How can a binder grip a surface where acidic loops run alongside hydrophobic patches? Covering nonpolar side chains is usually favorable, but taking water away from a carboxylate has a price. That was the problem posed by this site on the UPF0301 protein E0E05_04890, from Hyphomicrobiales.

The target sequence: MLKQRDQRSETGQFEGRFLVAMPGMNTSIFAESVVYLCAHSEEGAMGFLLNKPATITLSELIGHTEFGKAMALDTATVDRAAGPVRIGGPVDEHRGFVLHSGDYSIDTTIPVSDTIFLTSTVEILKSIVAGHGPHQAAVALGYAGWGAGQLEREIRDNAWLTMDADPEIVFAHNHDDKYPALIDRLGIGAANFIAEGGRA

The starting nanobody: EVQLVESGGGLVQPGGSLTLSCAASGFKLSDAVNAWYRQAPGKKRELVAGVRPSGSTYYMDSVKGRFTISRDNAKNSVYLQMNSLRAEDTAVYYCAAVRFAGPMLDYWGQGTLVTVSS

The two are predicted to dock like this:
């Protein structure tokens, strides 16, 4: 159940917010997930899972490119600077996306909130490796997508709770802490609530 | 066919004003993140201002208070009102839109030149 009604327009109502999977969503990569929703419109929505680790590190990802093959990468330094790579979702699962702070901008950078930006070209990864990247970055492979009306139906059916995003959580390197912390902030964990099983 | 067409560029004196327009066809601008970028001679293109589907806006620091982005859904157009223009604002200005219609799709206009010169 949503705790509060929002009087905002339907277009873009949930952009820049977290989606928190209702407990009991158990058959997909969205089970016990936290999503940062970058865009929401009448045509659909796009976001990134924040708490589902990938099996590949940034140094391994870059090592497969011509750039990485030509460079003698210091894997420990690179991976420390970027943090862990995450599975952002099932769409374009081989494409890298970076949510980042506003101290970095190139011609493919778009503003997804007042403080969070999205860049999806290899150039930002090269900048991170070279030590000229943004102060805060979250690297994801792929993204989560919703078609027209789909997210609204899923929220109405209690698959997701929504809340204001916290950039600290977006950029935090520890994936395992995110879902429990947000469930506790929403008051769900204290009730041991079991949602009706629902995949839309 | 999807198109973005910019207009409104020209020569203006320092301290002057211009309004750039970007008319879209083939999709609704209200469904996209709309942005203005600019490219000065010999420099990389940079993000200037944006408006998201919600209507929320973004401005780079150097243009805050001088530039205003707006979207008119009835005309399917986005505008950049530029006031208090400076020589450093001289650039080709590009309108762009990023749609999230299942796939993430980006579209660019051909650009309009703004020259700020005495």
């Amino acid at each position: 159940m949503l705790k509060q009604r929002d009087q905002r327009s339907e277009t873009g109502q949930f952009e820049g917010r977290f989606l928190v999977a209702m407990p009991g969503m158990n058959t997909s990569i969205f089970a016990e997930s936290v999503v940062y929703l970058c865009a929401h419109s009448e045509e659909g929505a796009m976001g990134f899972l924040l708490n589902k680790p990938a099996t590949i590190t940034l140094s391994e990802l870059i090592g497969h490119t011509e750039f990485g093959k030509a460079m003698a990468l210091d894997t420990a330094t690179v991976d420390r600077a970027a943090g862990p790579v995450r599975i952002g979702g099932p769409v374009d699962e081989h494409r890298g996306f970076v949510l980042h702070s506003g101290d970095y901008s190139i011609d493919t950078t778009i503003p997804v909130s007042d403080t969070i930006f999205l860049t999806s070209t290899v150039e930002i990864l090269k900048s991170i490796v070279a030590g000229h990247g943004p102060h805060q970055a979250a690297v994801a492979l792929g993204y989560a997508g919703w078609g027209a009306g789909q997210l609204e139906r899923e929220i109405r059916d209690n698959a997701w709770l929504t809340m204001d995003a916290d950039p600290e959580i977006v950029f935090a390197h520890n994936h395992d802490d995110k879902y429990p912390a947000l469930i506790d902030r929403l008051g769900i964990g204290a009730a041991n609530f079991i949602a009706e099983g629902g995949r839309a | 066919e999807v198109q973005l067409v910019e207009s409104g560029g020209g020569l203006v004196q320092p301290g002057g004003s211009l309004t750039l327009s970007c008319a879209a066809s083939g999709f609704k601008l209200s469904d996209a993140v709309n942005a203005w970028y600019r490219q000065a001679p010999g420099k990389k293109r940079e993000l200037v201002a944006g408006v998201r589907p919600s209507g929320s806006t973004y401005y780079m620091d150097s243009v805050k208070g001088r530039f205003t982005i707006s979207r008119d859904n009835a005309k399917n157009s986005v505008y950049l009102q530029m006031n208090s223009l400076r020589a450093e604002d001289t650039a080709v200005y590009y309108c762009a839109a990023v749609r999230f219609a299942g796939p993430m799709l980006d579209y660019w206009g051909q650009g309009t030149l703004v020259t700020v010169s005495s």

All structures and binding effects here were predicted, and none were measured. Residues are numbered sequentially along each chain, without an antibody scheme.

At the start, the binder's K28, R52 and R99 formed salt bridges with acidic loops, while its framework residues Y37, R45 and L47 lay against the target's D107, T109, P111 and F117. Each candidate was made from the running best and compared with it.

## Candidate 1: V33L

V33L, in CDR1, gave a predicted loss and was dropped. Valine had only grazed the target's P111, whereas the longer leucine rested against it, and the binder's S56 gained a hydrogen bond to the target's E15. These added contacts did not explain the loss.

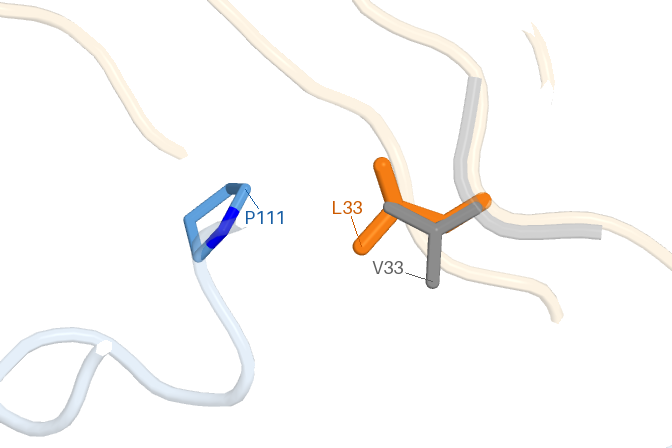
V33L beside the target's P111, with the old side chain gray, the new one orange and the target blue. Each close-up shows one of several predicted models, with close polar atoms joined by dashes; only those that persist from model to model count as bonds in the text.

## Candidate 2: F100N

With F100N in CDR3, the nanobody was far less likely to bind, by the model. The phenylalanine had covered the target's A39 and M46, and with asparagine the binder could not be placed reliably. A small polar amide was probably a poor match for that nonpolar patch. F100 stayed.

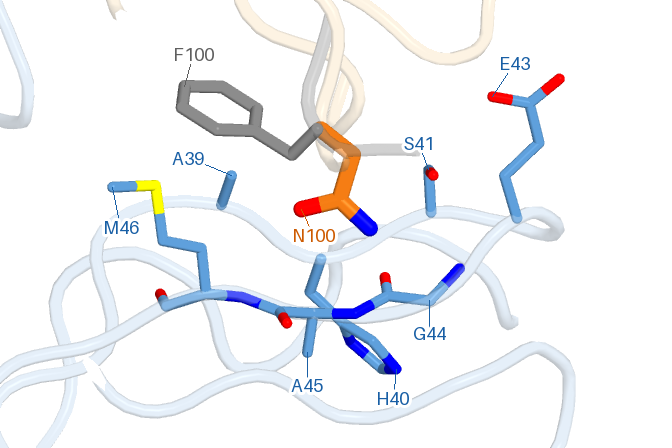
F100N near the target's A39, G44, A45 and M46.

## Candidate 3: D31N

D31N, in CDR1, brought a predicted gain and became the running best. Aspartate had held a negative charge close to the target's E42 and E43. Asparagine kept the contacts with the target's S41 and E43 and the hydrogen bond to the E42 backbone, so relief of repulsion was the likely benefit.

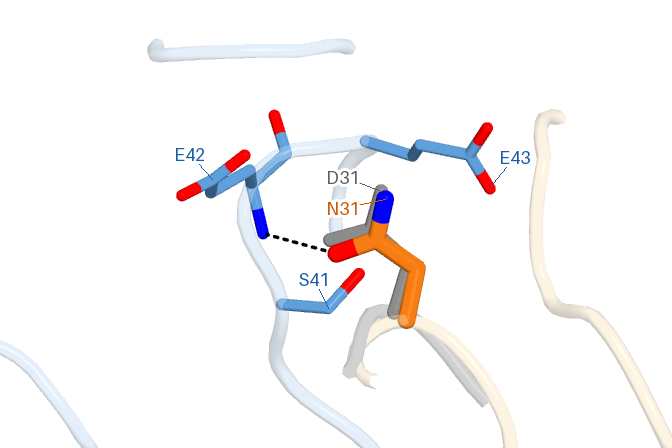
D31N with the target's S41, E42 and E43.

## Candidate 4: P53I

In CDR2, P53I made the design more likely to bind, by the model, and was carried forward. Proline had touched the target's S41. Isoleucine also reached T11, A39 and H40, and its backbone hydrogen-bonded to the target's E15. Replacing proline frees a backbone NH, which may have helped along with the broader packing.

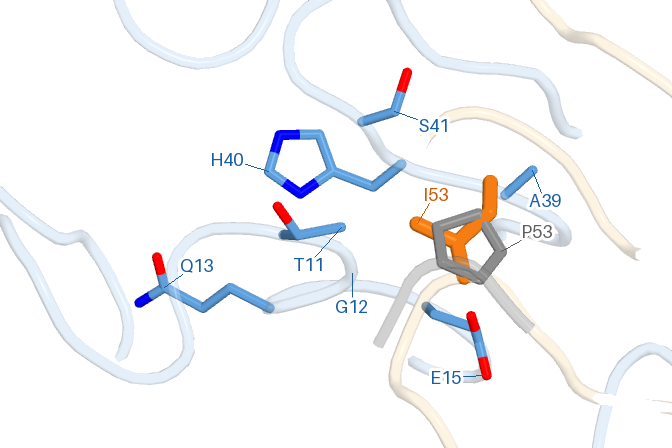
P53I among the target's T11, E15, A39, H40 and S41.

## Candidate 5: M104Y

A predicted loss followed M104Y in CDR3, leaving the running best unchanged. Methionine had lain against the target's Y143 and bonded to it through its backbone. Tyrosine instead met the target's F97 and hydrogen-bonded to D92. In this setting, the new contacts apparently did not repay the old.

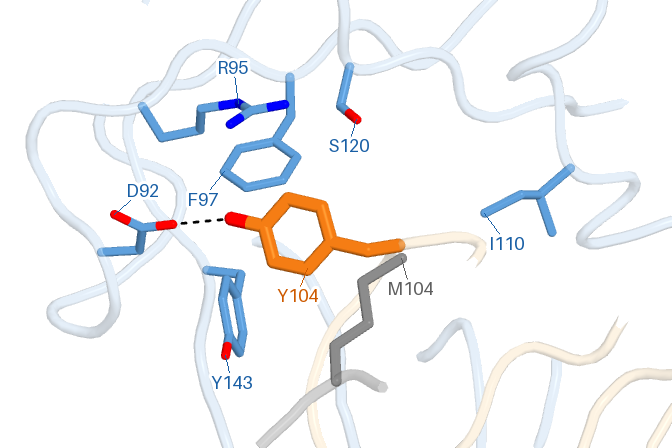
M104Y near the target's D92, F97 and Y143, with the old binder laid onto the new pose.

## Candidate 6: S54G

By the model, S54G in CDR2 left the nanobody less likely to bind, so serine stayed. Glycine kept the backbone hydrogen bond to the target's E15 but lacked the hydroxyl's bond, and the binder's R52 lost its salt bridge to E15 too. Serine may have held that glutamate in place for the arginine.

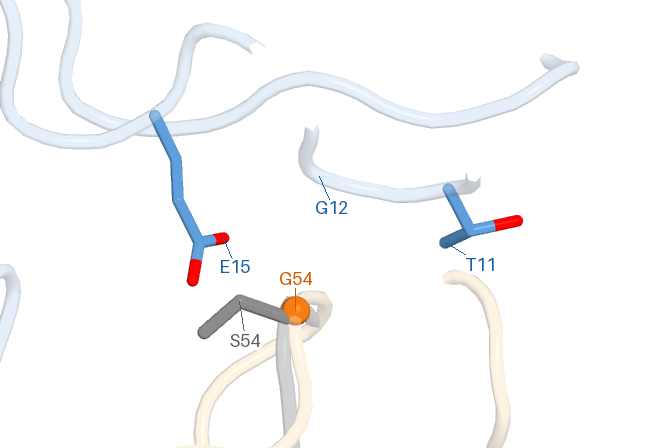
S54G beside the target's T11, G12 and E15.

## Candidate 7: N31D, I53L and F100I

Together, N31D, I53L and F100I, one in each CDR, produced a large predicted loss and were discarded. The old residues had engaged the target around A39 to M46, but no dependable complex emerged with the new ones. N31D undid an earlier gain, though the blame could not be divided among the edits.

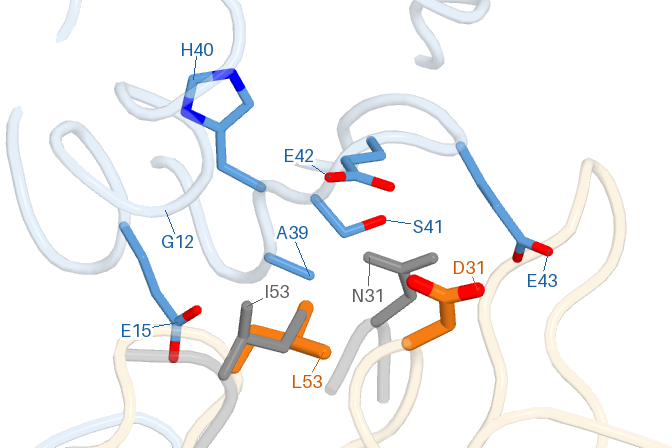
I53L and N31D near the target's E15 and A39 to E43.

## Candidate 8: R52P, S54T and G102S

R52P and S54T in CDR2, with G102S in CDR3, made binding far less likely, by the model, and none was kept. The binder's placement became uncertain. Its R52 had formed salt bridges with the target's E15 and D114, its S54 had bonded to E15, and its G102 had brushed the surface around the target's W146. Losing the arginine was a plausible cause, but it was not tested alone.

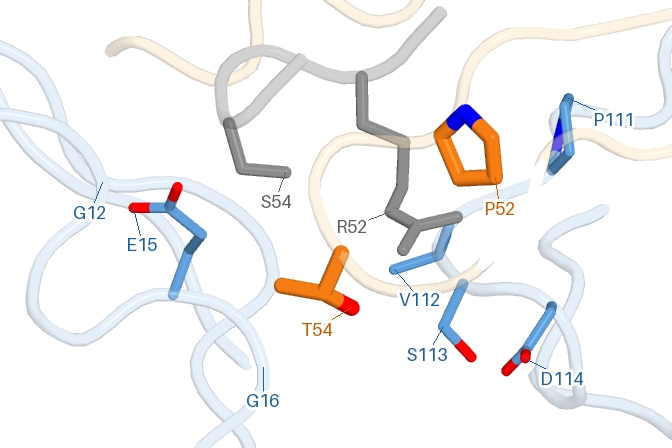
R52P and S54T with the target's E15 and P111 to D114.

## Candidate 9: R99L

The CDR3 edit R99L caused a large predicted loss and was set aside. Arginine had paired with the target's E43, while leucine found no lasting partner, and the binder's A101 also slipped from E43. The charge pair therefore seemed an important anchor for this loop.

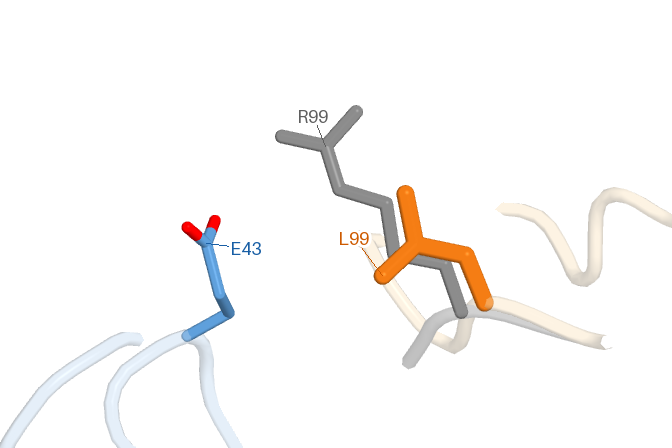
R99L beside the target's E43.

## Candidate 10: P103G

After P103G in CDR3, the design was about as likely to bind as before, by the model, and the running best stood. Both residues merely skimmed the target's Y143. Next door, the binder's M104 traded its backbone bond to Y143 for contact with the target's M46 and L118, perhaps an even exchange.

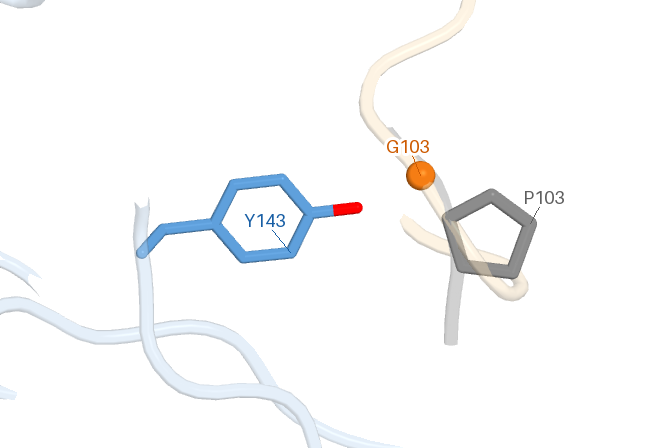
P103G beside the target's Y143.

## Candidate 11: D106F

D106F, late in CDR3, yielded a predicted gain and joined the running best. Aspartate had made no consistent contact, whereas phenylalanine settled on the target's T108 and I110. The binder's M104 also gained the target's M46 and L118. Both added nonpolar contact and removal of an acid near the target's D107 could have helped.

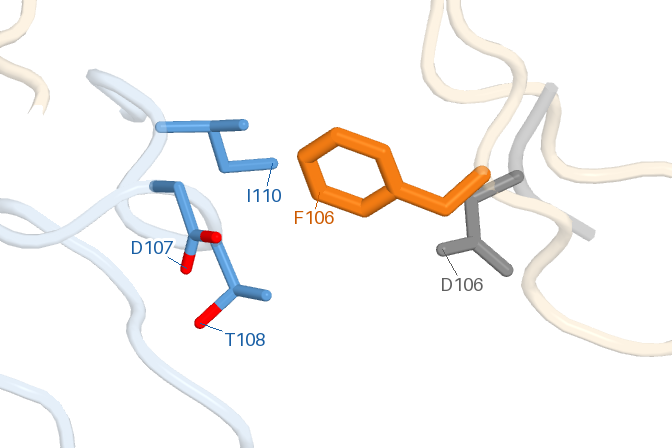
D106F with the target's D107, T108 and I110.

## Candidate 12: N31K

Back in CDR1, N31K led to a large predicted loss, so asparagine remained. Lysine replaced the hydrogen bond to the target's E42 with a salt bridge and lost touch with S41. Meanwhile, the binder's K28 lost its own bridge to E42. The lysines may have competed for one carboxylate, so that the added charge only displaced an existing pair.

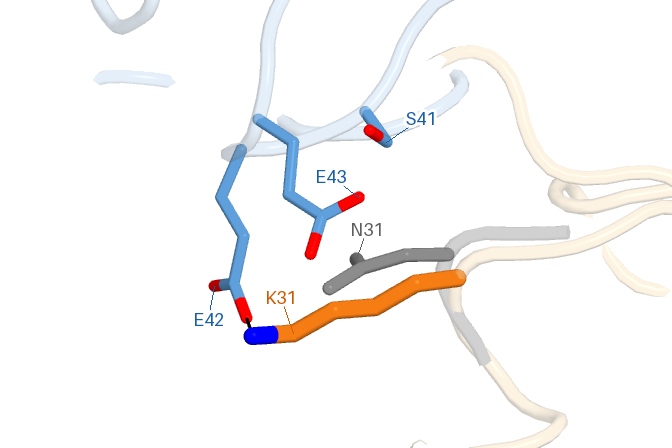
N31K with the target's S41, E42 and E43.

## Candidate 13: A101T, P103R and M104Y

Combining A101T, P103R and M104Y in CDR3 made the nanobody more likely to bind, by the model, and all were kept. Where alanine and proline had made only glancing contact, threonine leaned on the target's E43 and arginine formed a salt bridge with its D92. Methionine had touched the target's M46 and L118. Tyrosine nestled among M46, R95, F97, S120 and Y143, hydrogen-bonding to S120 and, through its backbone, to Y143.

The binder's F100 and G102 also gained backbone-to-backbone bonds with the target's G44 and W146. Since M104Y alone had been a predicted loss, tyrosine's value may have depended on its neighbors, but no single edit could take the credit.

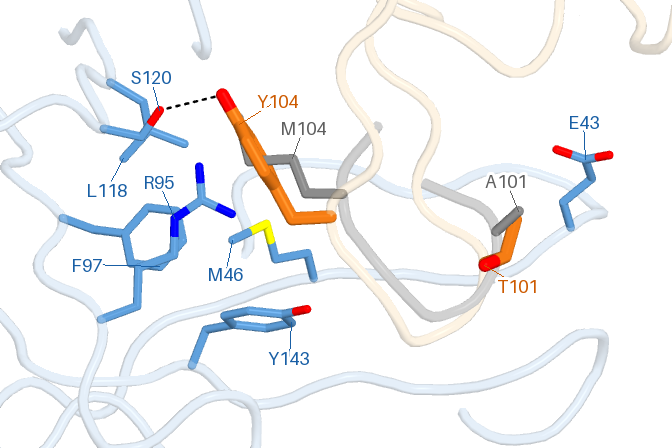
M104Y and A101T among the target's E43, M46, F97, S120 and Y143.

## Candidate 14: G50W

For G50W in CDR2, the result was a large predicted loss, and glycine stayed. Glycine had scarcely reached the target's P111, while tryptophan pressed on I110 and P111. However, the binder's V33 lost the target's I110, and its L47 lost the target's S105 and T109. The bulky ring probably wedged these neighbors away.

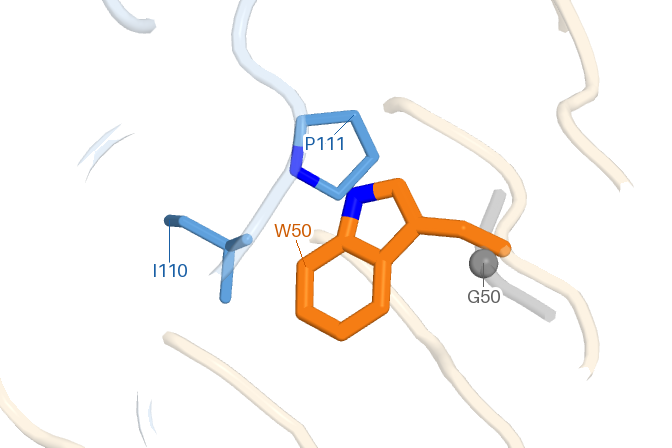
G50W beside the target's I110 and P111.

## Candidate 15: I53K

I53K, also in CDR2, was less likely to bind, by the model, and was not adopted. Lysine kept isoleucine's contact with the target's S41 and bonded to the T11 backbone, but lost H40. The binder's R52 and S54 also gave up contacts with the target's E15, suggesting that lysine disturbed that polar network.

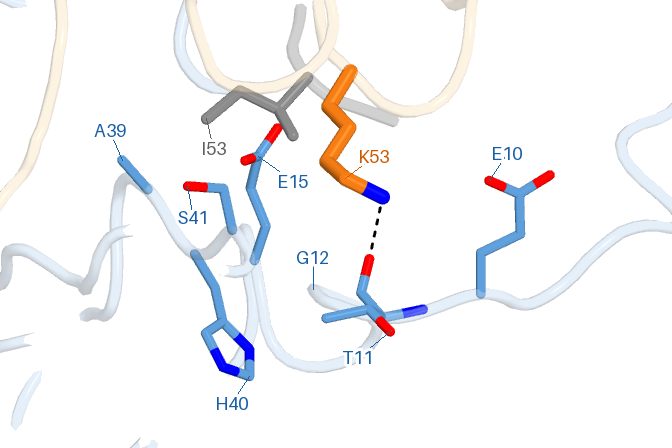
I53K near the target's T11, E15, H40 and S41.

## What the predictions favored

The overall best was candidate 13, carrying D31N, P53I, A101T, P103R, M104Y and D106F. By the model, it was far more likely to bind than the start, and its interface was predicted with confidence.

Its sequence: EVQLVESGGGLVQPGGSLTLSCAASGFKLSNAVNAWYRQAPGKKRELVAGVRISGSTYYMDSVKGRFTISRDNAKNSVYLQMNSLRAEDTAVYYCAAVRFTGRYLFYWGQGTLVTVSS

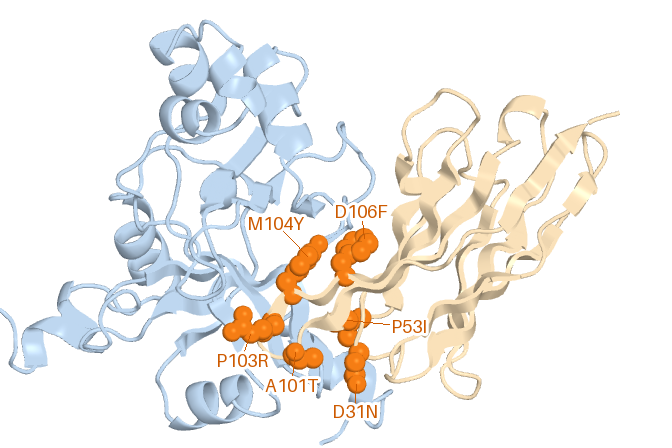
The final complex, with the target pale blue, the binder pale orange and side chains that differ from the start as orange spheres.

The predictions favored well-placed positive partners for the target's acids: the binder's K28 for E42, R99 for E43, R103 for D92, and R52 for E15 and D114, supported by the hydroxyl of the binder's S54. At binder position 31, a neutral amide was preferred to either charge.

For packing, they favored the binder's isoleucine at 53, phenylalanine at 100 over the target's A39 and M46, and phenylalanine at 106 by the target's T108. Tyrosine at binder position 104 was favored only in a design that also had T101, R103 and F106. The binder's Y37, R45, L47 and Y58 added contact but were never varied.

The things to avoid in the binder were a small polar residue at 100, loss of the arginine at 99, lysine at 31 or 53, and extra bulk at 33 or 50, facing the target's P111. New contacts tended to bring predicted gains when they left the existing anchors in place.